Scientist: Our target is a bacterial DUF86 domain-containing protein, and the site is a mostly helical surface with a few loop residues. The binder is an antibody Fv, numbered sequentially along each chain.

Target: MTAFDRMLLAEKVAAVERHLSRVESRLPGEPAQFTPGTDSSDAVILHLWQAVQIVIDLALAACIHFKLGTPASYAEAFRLLADDGKLEKELAERLVLAAGFRNAVAHAYERLDMERVYRAARNGPADLRAFLGALAGKVRS

Starting design: VH: QVQLQESGPGLVKPSQTLSLTCSFSGFSLSRSGPAIGWIRQPSGKGLEWLAHIRWIDDKYYNPSLKSRLTISKDTSKNQVSLKITSVTAADTAVYFCAHSKSSYPKFQYWGQGTLVTVSS VL: DIQMTQSTSSLSASVGDRVTITCRASQSISNSLNWYQQKPGKAVKLLIYYGIVLQSGVPSRFSGSGSGTDYTLTISSLQQEDFATYFCQQAKTTSSTFGQGTKLEIK

The two are predicted to dock like this:
């Protein structure tokens, strides 16, 4: 599986960036304005969830491509990439936390802590973008 | 639909302060990601990024010009302003404002530019 | 601060040619690199971001490649409307930097 041809990777990077742009264009500047159950807050959560999911899928595919084995979890995928020098170790650990957000949304949407979601939407895009840059640089044409 | 329009004085004398305004529509700087930046181009030369600003007054400046630059916003008027102090002939250029929809600085929308000439 | 160098200031080519324009960063930018097109009398246009991603509405004859410090923009079959100046821009740091530009002249 050569999931890492340049065109396929570019397609996934564009998808992540589209989702992150939609998070940031809809996230209010003040945390108090980020209330549950609105079209805007649901869109933020959905787009962030989708961005994280694509990043997880890319990490899994990258482990196979670089012959690091088949990771048993998303956390293992990020850590294997860091151990192989494809990601900085601190970035990998923050991405493990971002993947935890994805699980919380998938399993407990109606009970989400909106302040935690706001911080994830505010700060998480930088780490997801750092992942995209690191991965885009490892693809040879 | 995103639109940006620069306005400026056209002609400025050396040592004065150059003031530029970017009027925009089709987006809001009240959100966390969107930004407006200023880029200039001297005649026959390349593009030089000057500054950009986001909602929370995150202000970023070209380090070689930082002491002379001030960027500010007026969200009630949908305007972003740039001031450049102590201008010289080297500040003669076309000045553009440009918009990034997210915190990744890719400038997707640009104004047409306004020429500013520094001359006595 | 990261310096961006486009070593070729001017390049001539014919319609139908494959053209490459290069950009070098003074340090690794991890594909945080954008390409822009500037034509006289027209607004500057974003072509490529993340070094490899085509902006919506940009023809597929444009592509980007590269890693680390070395990046290229390729036009696979040059068209008359591709006469323009092309700039790279690093997006790695908050102090964005543009290359000097490469003017593409069509014979």
């Amino acid at each position: 599986m050569t999931a890492f041809d340049r065109m396929l990777l570019a397609e996934k990077v564009a998808a992540v960036e589209r989702h992150l742009s939609r998070v940031e264009s809809r996230l209010p500047g003040e945390p108090a304005q980020f209330t549950p159950g609105t079209d805007s807050s649901d869109a933020v959560i959905l787009h962030l969830w989708q961005a994280v999911q694509i990043v997880i899928d890319l990490a899994l595919a990258a482990c196979i491509h670089f012959k690091l084995g088949t990771p048993a979890s998303y956390a293992e995928a990020f850590r294997l990439l860091a151990d192989d020098g494809k990601l900085e170790k601190e970035l990998a650990e923050r991405l493990v936390l971002a993947a935890g957000f994805r699980n919380a949304v998938a399993h407990a949407y109606e009970r989400l802590d909106m302040e935690r979601v706001y911080r994830a939407a505010r700060n998480g895009p930088a780490d997801l973008r750092a992942f995209l840059g690191a991965l885009a640089g490892k693809v040879r044409s | 639909q995103v639109q940006l329009q620069e306005s400026g004085p056209g002609l400025v004398k050396p040592s004065q302060t150059l003031s530029l305004t970017c009027s925009f529509s089709g987006f809001s700087l009240s959100r966390s990601g969107p930004a407006i930046g200023w880029i200039r181009q001297p005649s026959g030369k390349g593009l030089e990024w000057l500054a950009h600003i986001r909602w929370i007054d995150d202000k970023y400046y070209n380090p070689s010009l930082k002491s002379r630059l001030t960027i500010s916003k007026d969200t009630s008027k949908n305007q972003v302003s740039l001031k450049i102090t102590s201008v010289t002939a080297a500040d003669t250029a076309v000045y553009f404002c440009a918009h990034s929809k997210s915190s990744y600085p890719k400038f997707q929308y640009w104004g047409q530019g306004t020429l500013v000439t520094v001359s006595s | 601060d990261i310096q961006m160098t486009q070593s070729t200031s001017s390049l001539s080519a014919s319609v139908g040619d494959r053209v490459t324009i290069t950009c070098r960063a003074s340090q690794s930018i991890s594909n945080s690199l954008n390409w822009y097109q500037q034509k006289p009398g027209k607004a500057v246009k974003l072509l490529i971001y993340y070094g490899i991603v085509l902006q919506s509405g940009v023809p597929s004859r444009f592509s980007g490649s590269g890693s680390g410090t070395d990046y290229t923009l390729t036009i696979s079959s040059l068209q008359q409307e591709d006469f323009a100046t092309y700039f790279c821009q690093q997006a790695k740091t908050t102090s964005s930097t543009f290359g000097q530009g490469t003017k593409l002249e069509i014979k």

Colleague: Every structure and outcome here is a prediction about the interface, untested by experiment.

Scientist: The first candidate combines heavy-chain W55T and I56E in CDR-H2. Trp55 rests against target Gly29, and Ile56 against target Arg122. What happens?

Colleague: It scores below the start. Neither new residue keeps a steady contact, even though glutamate could in principle pair with arginine. Lost packing may contribute, but the two effects cannot be separated.

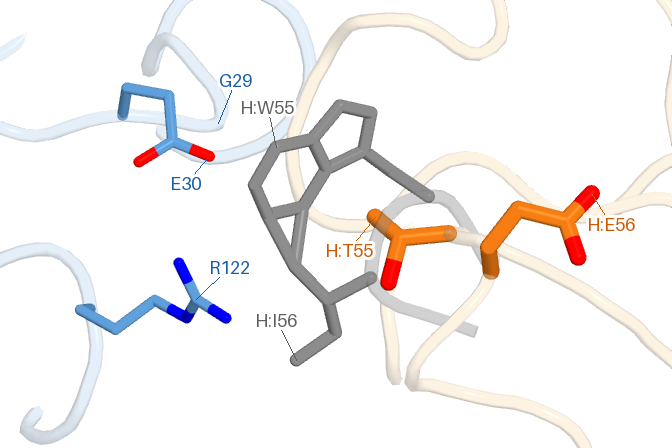
Heavy-chain W55T and I56E near target Gly29 and Arg122, with old side chains gray, new ones orange and target residues blue. Only one of the repeated predictions is pictured each time, with dashes for its possible hydrogen bonds; the text goes by what most predictions agree on, which may be fewer bonds.

Scientist: And heavy-chain S32P? Ser32, in CDR-H1, shares a backbone hydrogen bond with target Leu27.

Colleague: That comes out far behind in the prediction, with no reliable placement on the target. Proline lacks an amide hydrogen and restricts the backbone, so it probably disrupts that pairing.

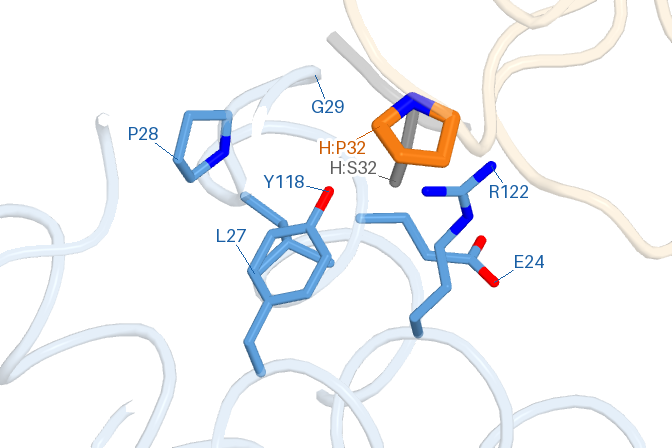
Heavy-chain S32P near target Glu24 and Leu27.

Scientist: What about heavy-chain R31T with D57N? Arg31 leans on target Ser25, while Asp57 has no lasting contact.

Colleague: The pair scores above the start and becomes the best design so far. Thr31 hydrogen-bonds to the backbone of target Glu24 and Ser25 and nestles against Ser25, Arg26 and Leu27. Heavy-chain Asn57 stays unengaged, and Ile56 loses its contact. A short hydroxyl side chain plausibly suits this exposed backbone, though neither change is tested alone.

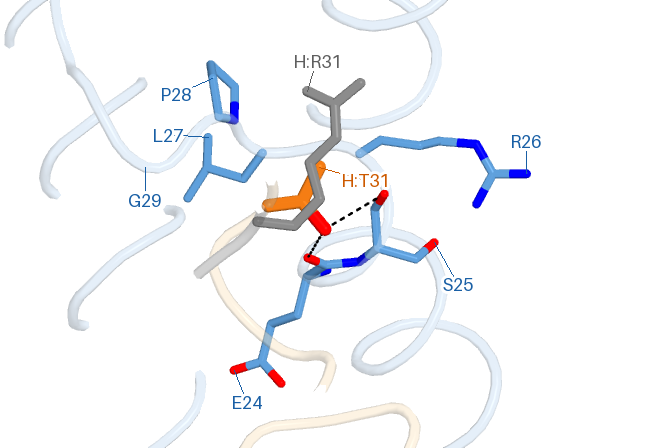
Heavy-chain R31T beside target Glu24, Ser25, Arg26 and Leu27.

Scientist: Heavy-chain Arg54, in CDR-H2, has no steady partner on the target. How does R54N fare?

Colleague: It falls behind the best design so far. Heavy-chain Trp55 and Ile56 gain contacts, but Ser32 loses its backbone bonds to target Glu24 and Leu27, and heavy-chain Thr31 packs less fully. Arg54 may help position the neighboring loop indirectly.

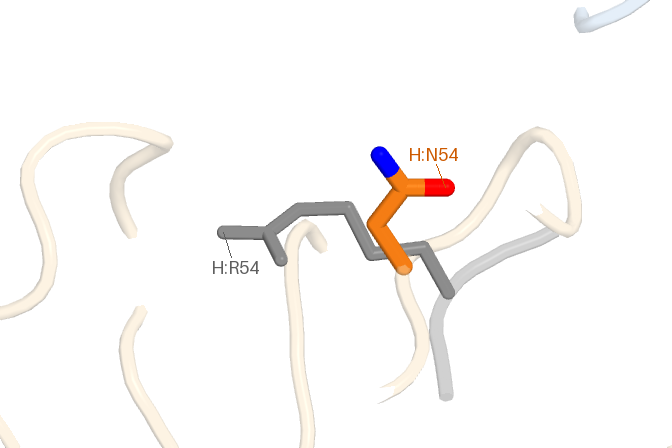
Heavy-chain R54N in close-up.

Scientist: Take heavy-chain P34H with S103N. Pro34 touches target Ser25, and Ser103, in CDR-H3, hydrogen-bonds to target Glu24 and Arg129.

Colleague: This candidate scores far below the best design so far, and its docking is too uncertain to read contacts from. Both replacements are larger, so crowding at either position is plausible.

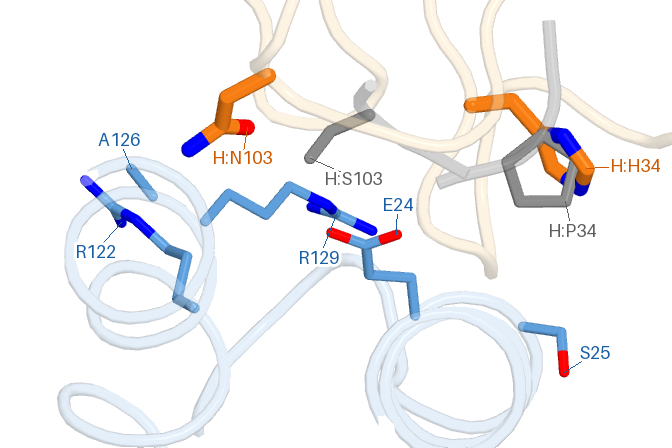
Heavy-chain P34H and S103N near target Glu24, Ser25 and Arg129.

Scientist: What does light-chain N31M do? Asn31, in CDR-L1, lies against target Gly133 and Ala136.

Colleague: The prediction puts it far behind, without a dependable arrangement of the complex. Those small target residues let the loop approach closely, perhaps leaving little room for the longer methionine.

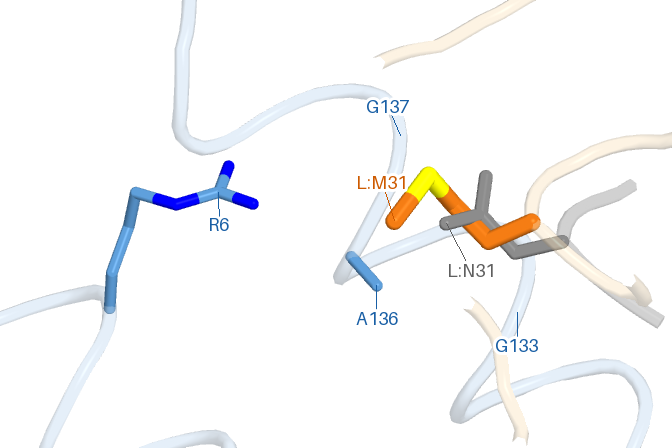
Light-chain N31M near target Gly133, Ala136 and Gly137.

Scientist: And light-chain Y49H, where the framework tyrosine presses against target Glu17?

Colleague: It also lands far behind, and no convincing pose emerges. The smaller, more polar histidine may fail to fill the space beside that glutamate.

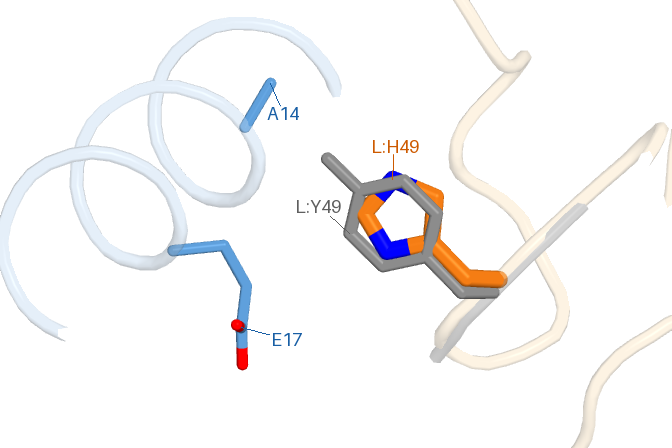
Light-chain Y49H near target Ala14 and Glu17.

Scientist: Consider heavy-chain T31L. The threonine bonds to the backbone of target Glu24 and Ser25 and touches Ser25 through Leu27.

Colleague: Leucine scores below threonine, keeping only the packing against target Ser25. Heavy-chain Ser32 also loses its backbone pairing with target Glu24, and light-chain Asn31 leaves target Gly133. Since arginine lacks threonine's bonds too, the short hydroxyl probably matters.

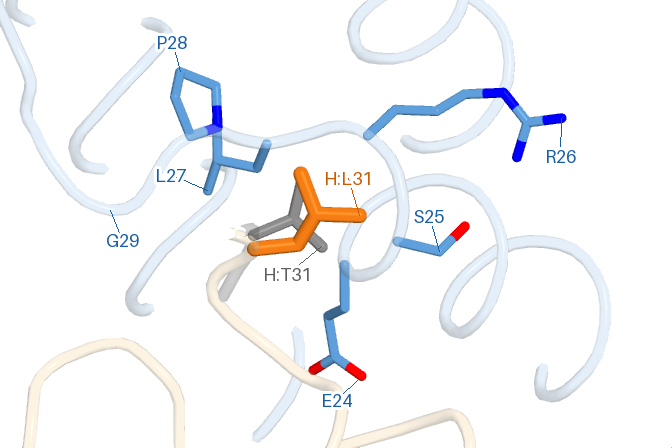
Heavy-chain T31L beside target Glu24, Ser25 and Leu27.

Scientist: Light-chain Ser30 only grazes target Gly133 and Ala134. What comes of S30N?

Colleague: It comes out ahead in the prediction and is carried forward. Asn30 hydrogen-bonds to the backbone of target Ala130 and Ala134 and sits against Gly133. Its amide seems to reach backbone atoms that serine cannot.

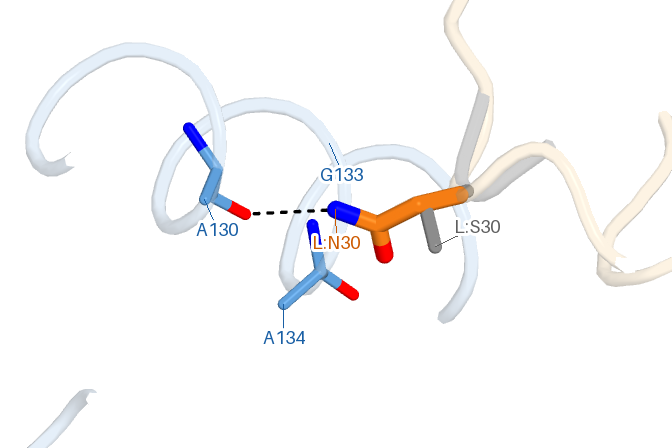
Light-chain S30N beside target Ala130, Gly133 and Ala134.

Scientist: How about heavy-chain W55G, removing the ring that rests on target Gly29?

Colleague: It scores above the best design so far and takes its place. Gly55 has no steady contact. Light-chain Ile52 gains packing with target Val139, while light-chain Tyr50 loses a hydrogen bond to target Arg129. These contacts do not clearly explain the gain; less bulk or a freer backbone might let the Fv settle differently.

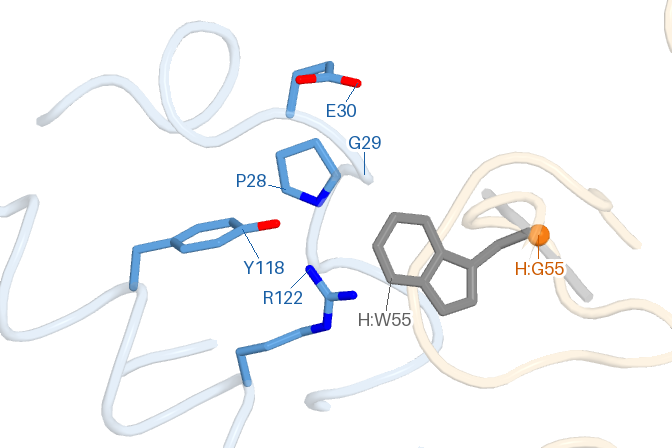
Heavy-chain W55G near target Pro28, Gly29 and Arg122.

Scientist: And heavy-chain S32W? The serine pairs with the backbone of target Glu24 and Leu27 and also lies against Leu27.

Colleague: The two come out about level, so serine stays. Tryptophan keeps the backbone bond to target Leu27 and touches Glu24, Leu27 and Arg122, but heavy-chain positions 31 and 32 lose their bonds to target Glu24. Added packing may offset lost hydrogen bonding.

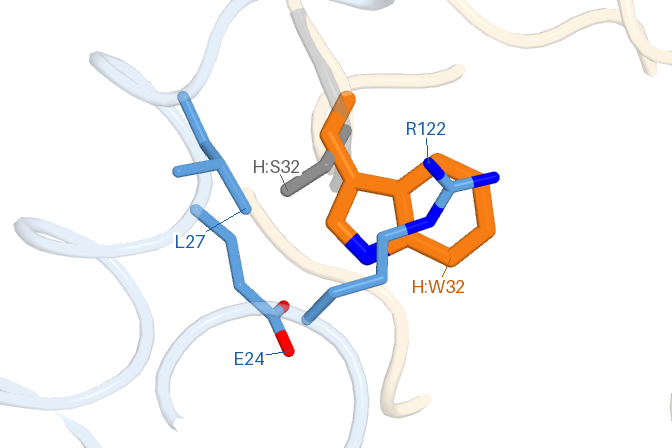
Heavy-chain S32W near target Glu24, Leu27 and Arg122.

Scientist: Suppose heavy-chain S102Y comes with light-chain Y50H. Ser102 hydrogen-bonds to target Glu17 and Arg129 and touches Ser21. Light-chain Tyr50 covers target Val13, Glu17, Arg129 and Leu132, bonding to Glu17.

Colleague: Together they score far below the best design so far. Tyr102 touches target Glu17 and Ser21 without serine's hydrogen bonds. His50 keeps the Glu17 bond but loses Leu132, and heavy-chain CDR-H1 contacts also thin out. Lost polar bonds and reduced hydrophobic cover could each contribute.

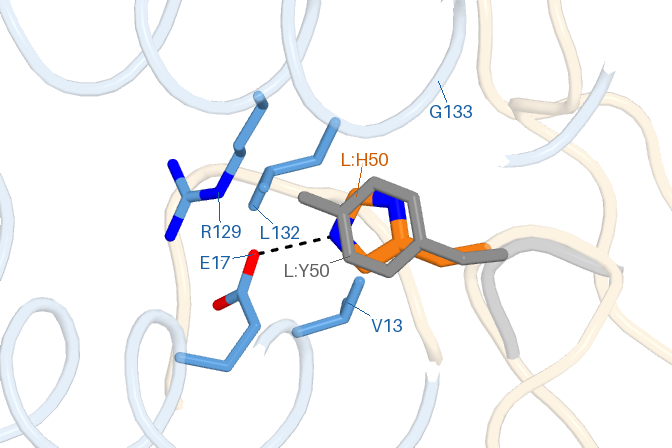
Light-chain Y50H near target Val13, Glu17, Arg129 and Leu132.

Scientist: What about heavy-chain S103K, replacing the serine bonded to target Glu24 and Arg129?

Colleague: That trails far behind in the prediction, leaving the Fv's position unresolved. Lysine could complement the glutamate, but it is probably too long here and would bring positive charge near the arginine.

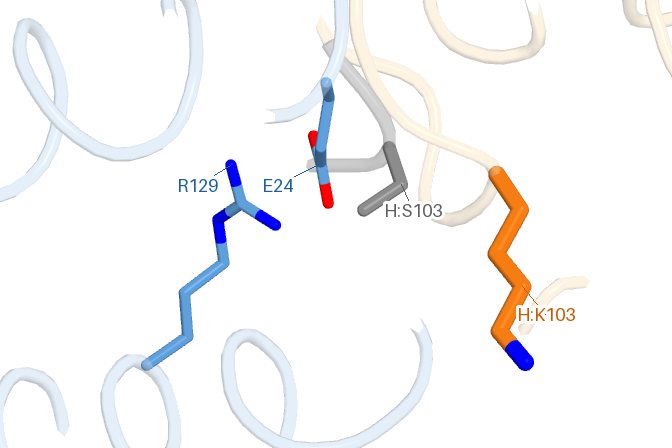
Heavy-chain S103K laid onto the earlier design's pose, near target Glu24 and Arg129.

Scientist: And light-chain N30L? The asparagine bonds to the backbone of target Ala130 and Ala134 and touches Gly133.

Colleague: Leucine comes out behind. It merely brushes target Gly133 and Ala134, and light-chain Ile52 loses target Val139. Leucine is similar in size to asparagine, which suggests that the amide's hydrogen bonding is what counts.

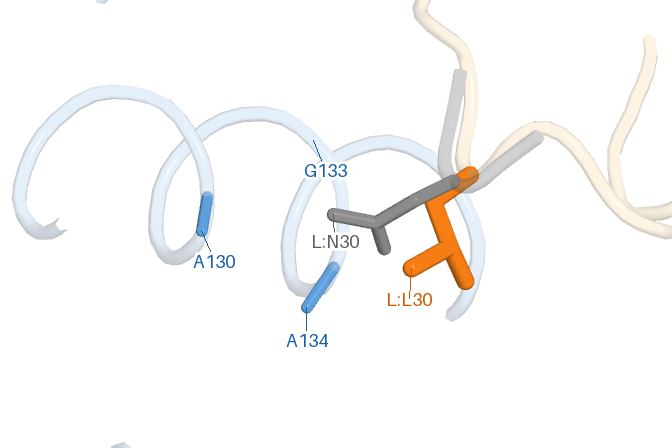
Light-chain N30L beside target Ala130, Gly133 and Ala134.

Scientist: Which design is best overall?

Colleague: The one carrying heavy-chain R31T, W55G and D57N with light-chain S30N. It scores far above the start, and its interface is predicted with confidence.

Final design: VH: QVQLQESGPGLVKPSQTLSLTCSFSGFSLSTSGPAIGWIRQPSGKGLEWLAHIRGINDKYYNPSLKSRLTISKDTSKNQVSLKITSVTAADTAVYFCAHSKSSYPKFQYWGQGTLVTVSS VL: DIQMTQSTSSLSASVGDRVTITCRASQSINNSLNWYQQKPGKAVKLLIYYGIVLQSGVPSRFSGSGSGTDYTLTISSLQQEDFATYFCQQAKTTSSTFGQGTKLEIK

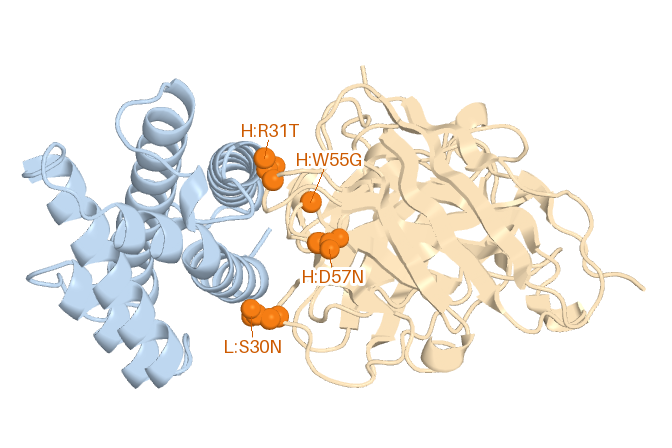
The whole final complex, with the target pale blue, the binder pale orange and side chains that differ from the start as orange spheres.

Scientist: So what does this target want from a binder?

Colleague: The predictions favor compact polar side chains that reach its backbone: heavy-chain Thr31 at target Glu24 and Ser25, and light-chain Asn30 at target Ala130 and Ala134. Heavy-chain Ser32 and Gly33 add backbone pairing, while Ser102 and Ser103 fit small hydroxyls among target Glu17, Glu24 and Arg129. Light-chain Tyr49 and Tyr50 provide aromatic cover around target Glu17, and light-chain Ile52 and Val53 meet the hydrophobic patch around target Ala10. Heavy-chain position 55 needs no large ring.

They disfavor leucine at heavy-chain 31 or light-chain 30, proline at heavy-chain 32, lysine at heavy-chain 103, methionine at light-chain 31 and histidine at light-chain 49. Bulk at heavy-chain 34 or 102 and histidine at light-chain 50 are suspect, though only from paired changes. They also favor keeping heavy-chain Arg54 over asparagine, despite the like charge of nearby target Arg122.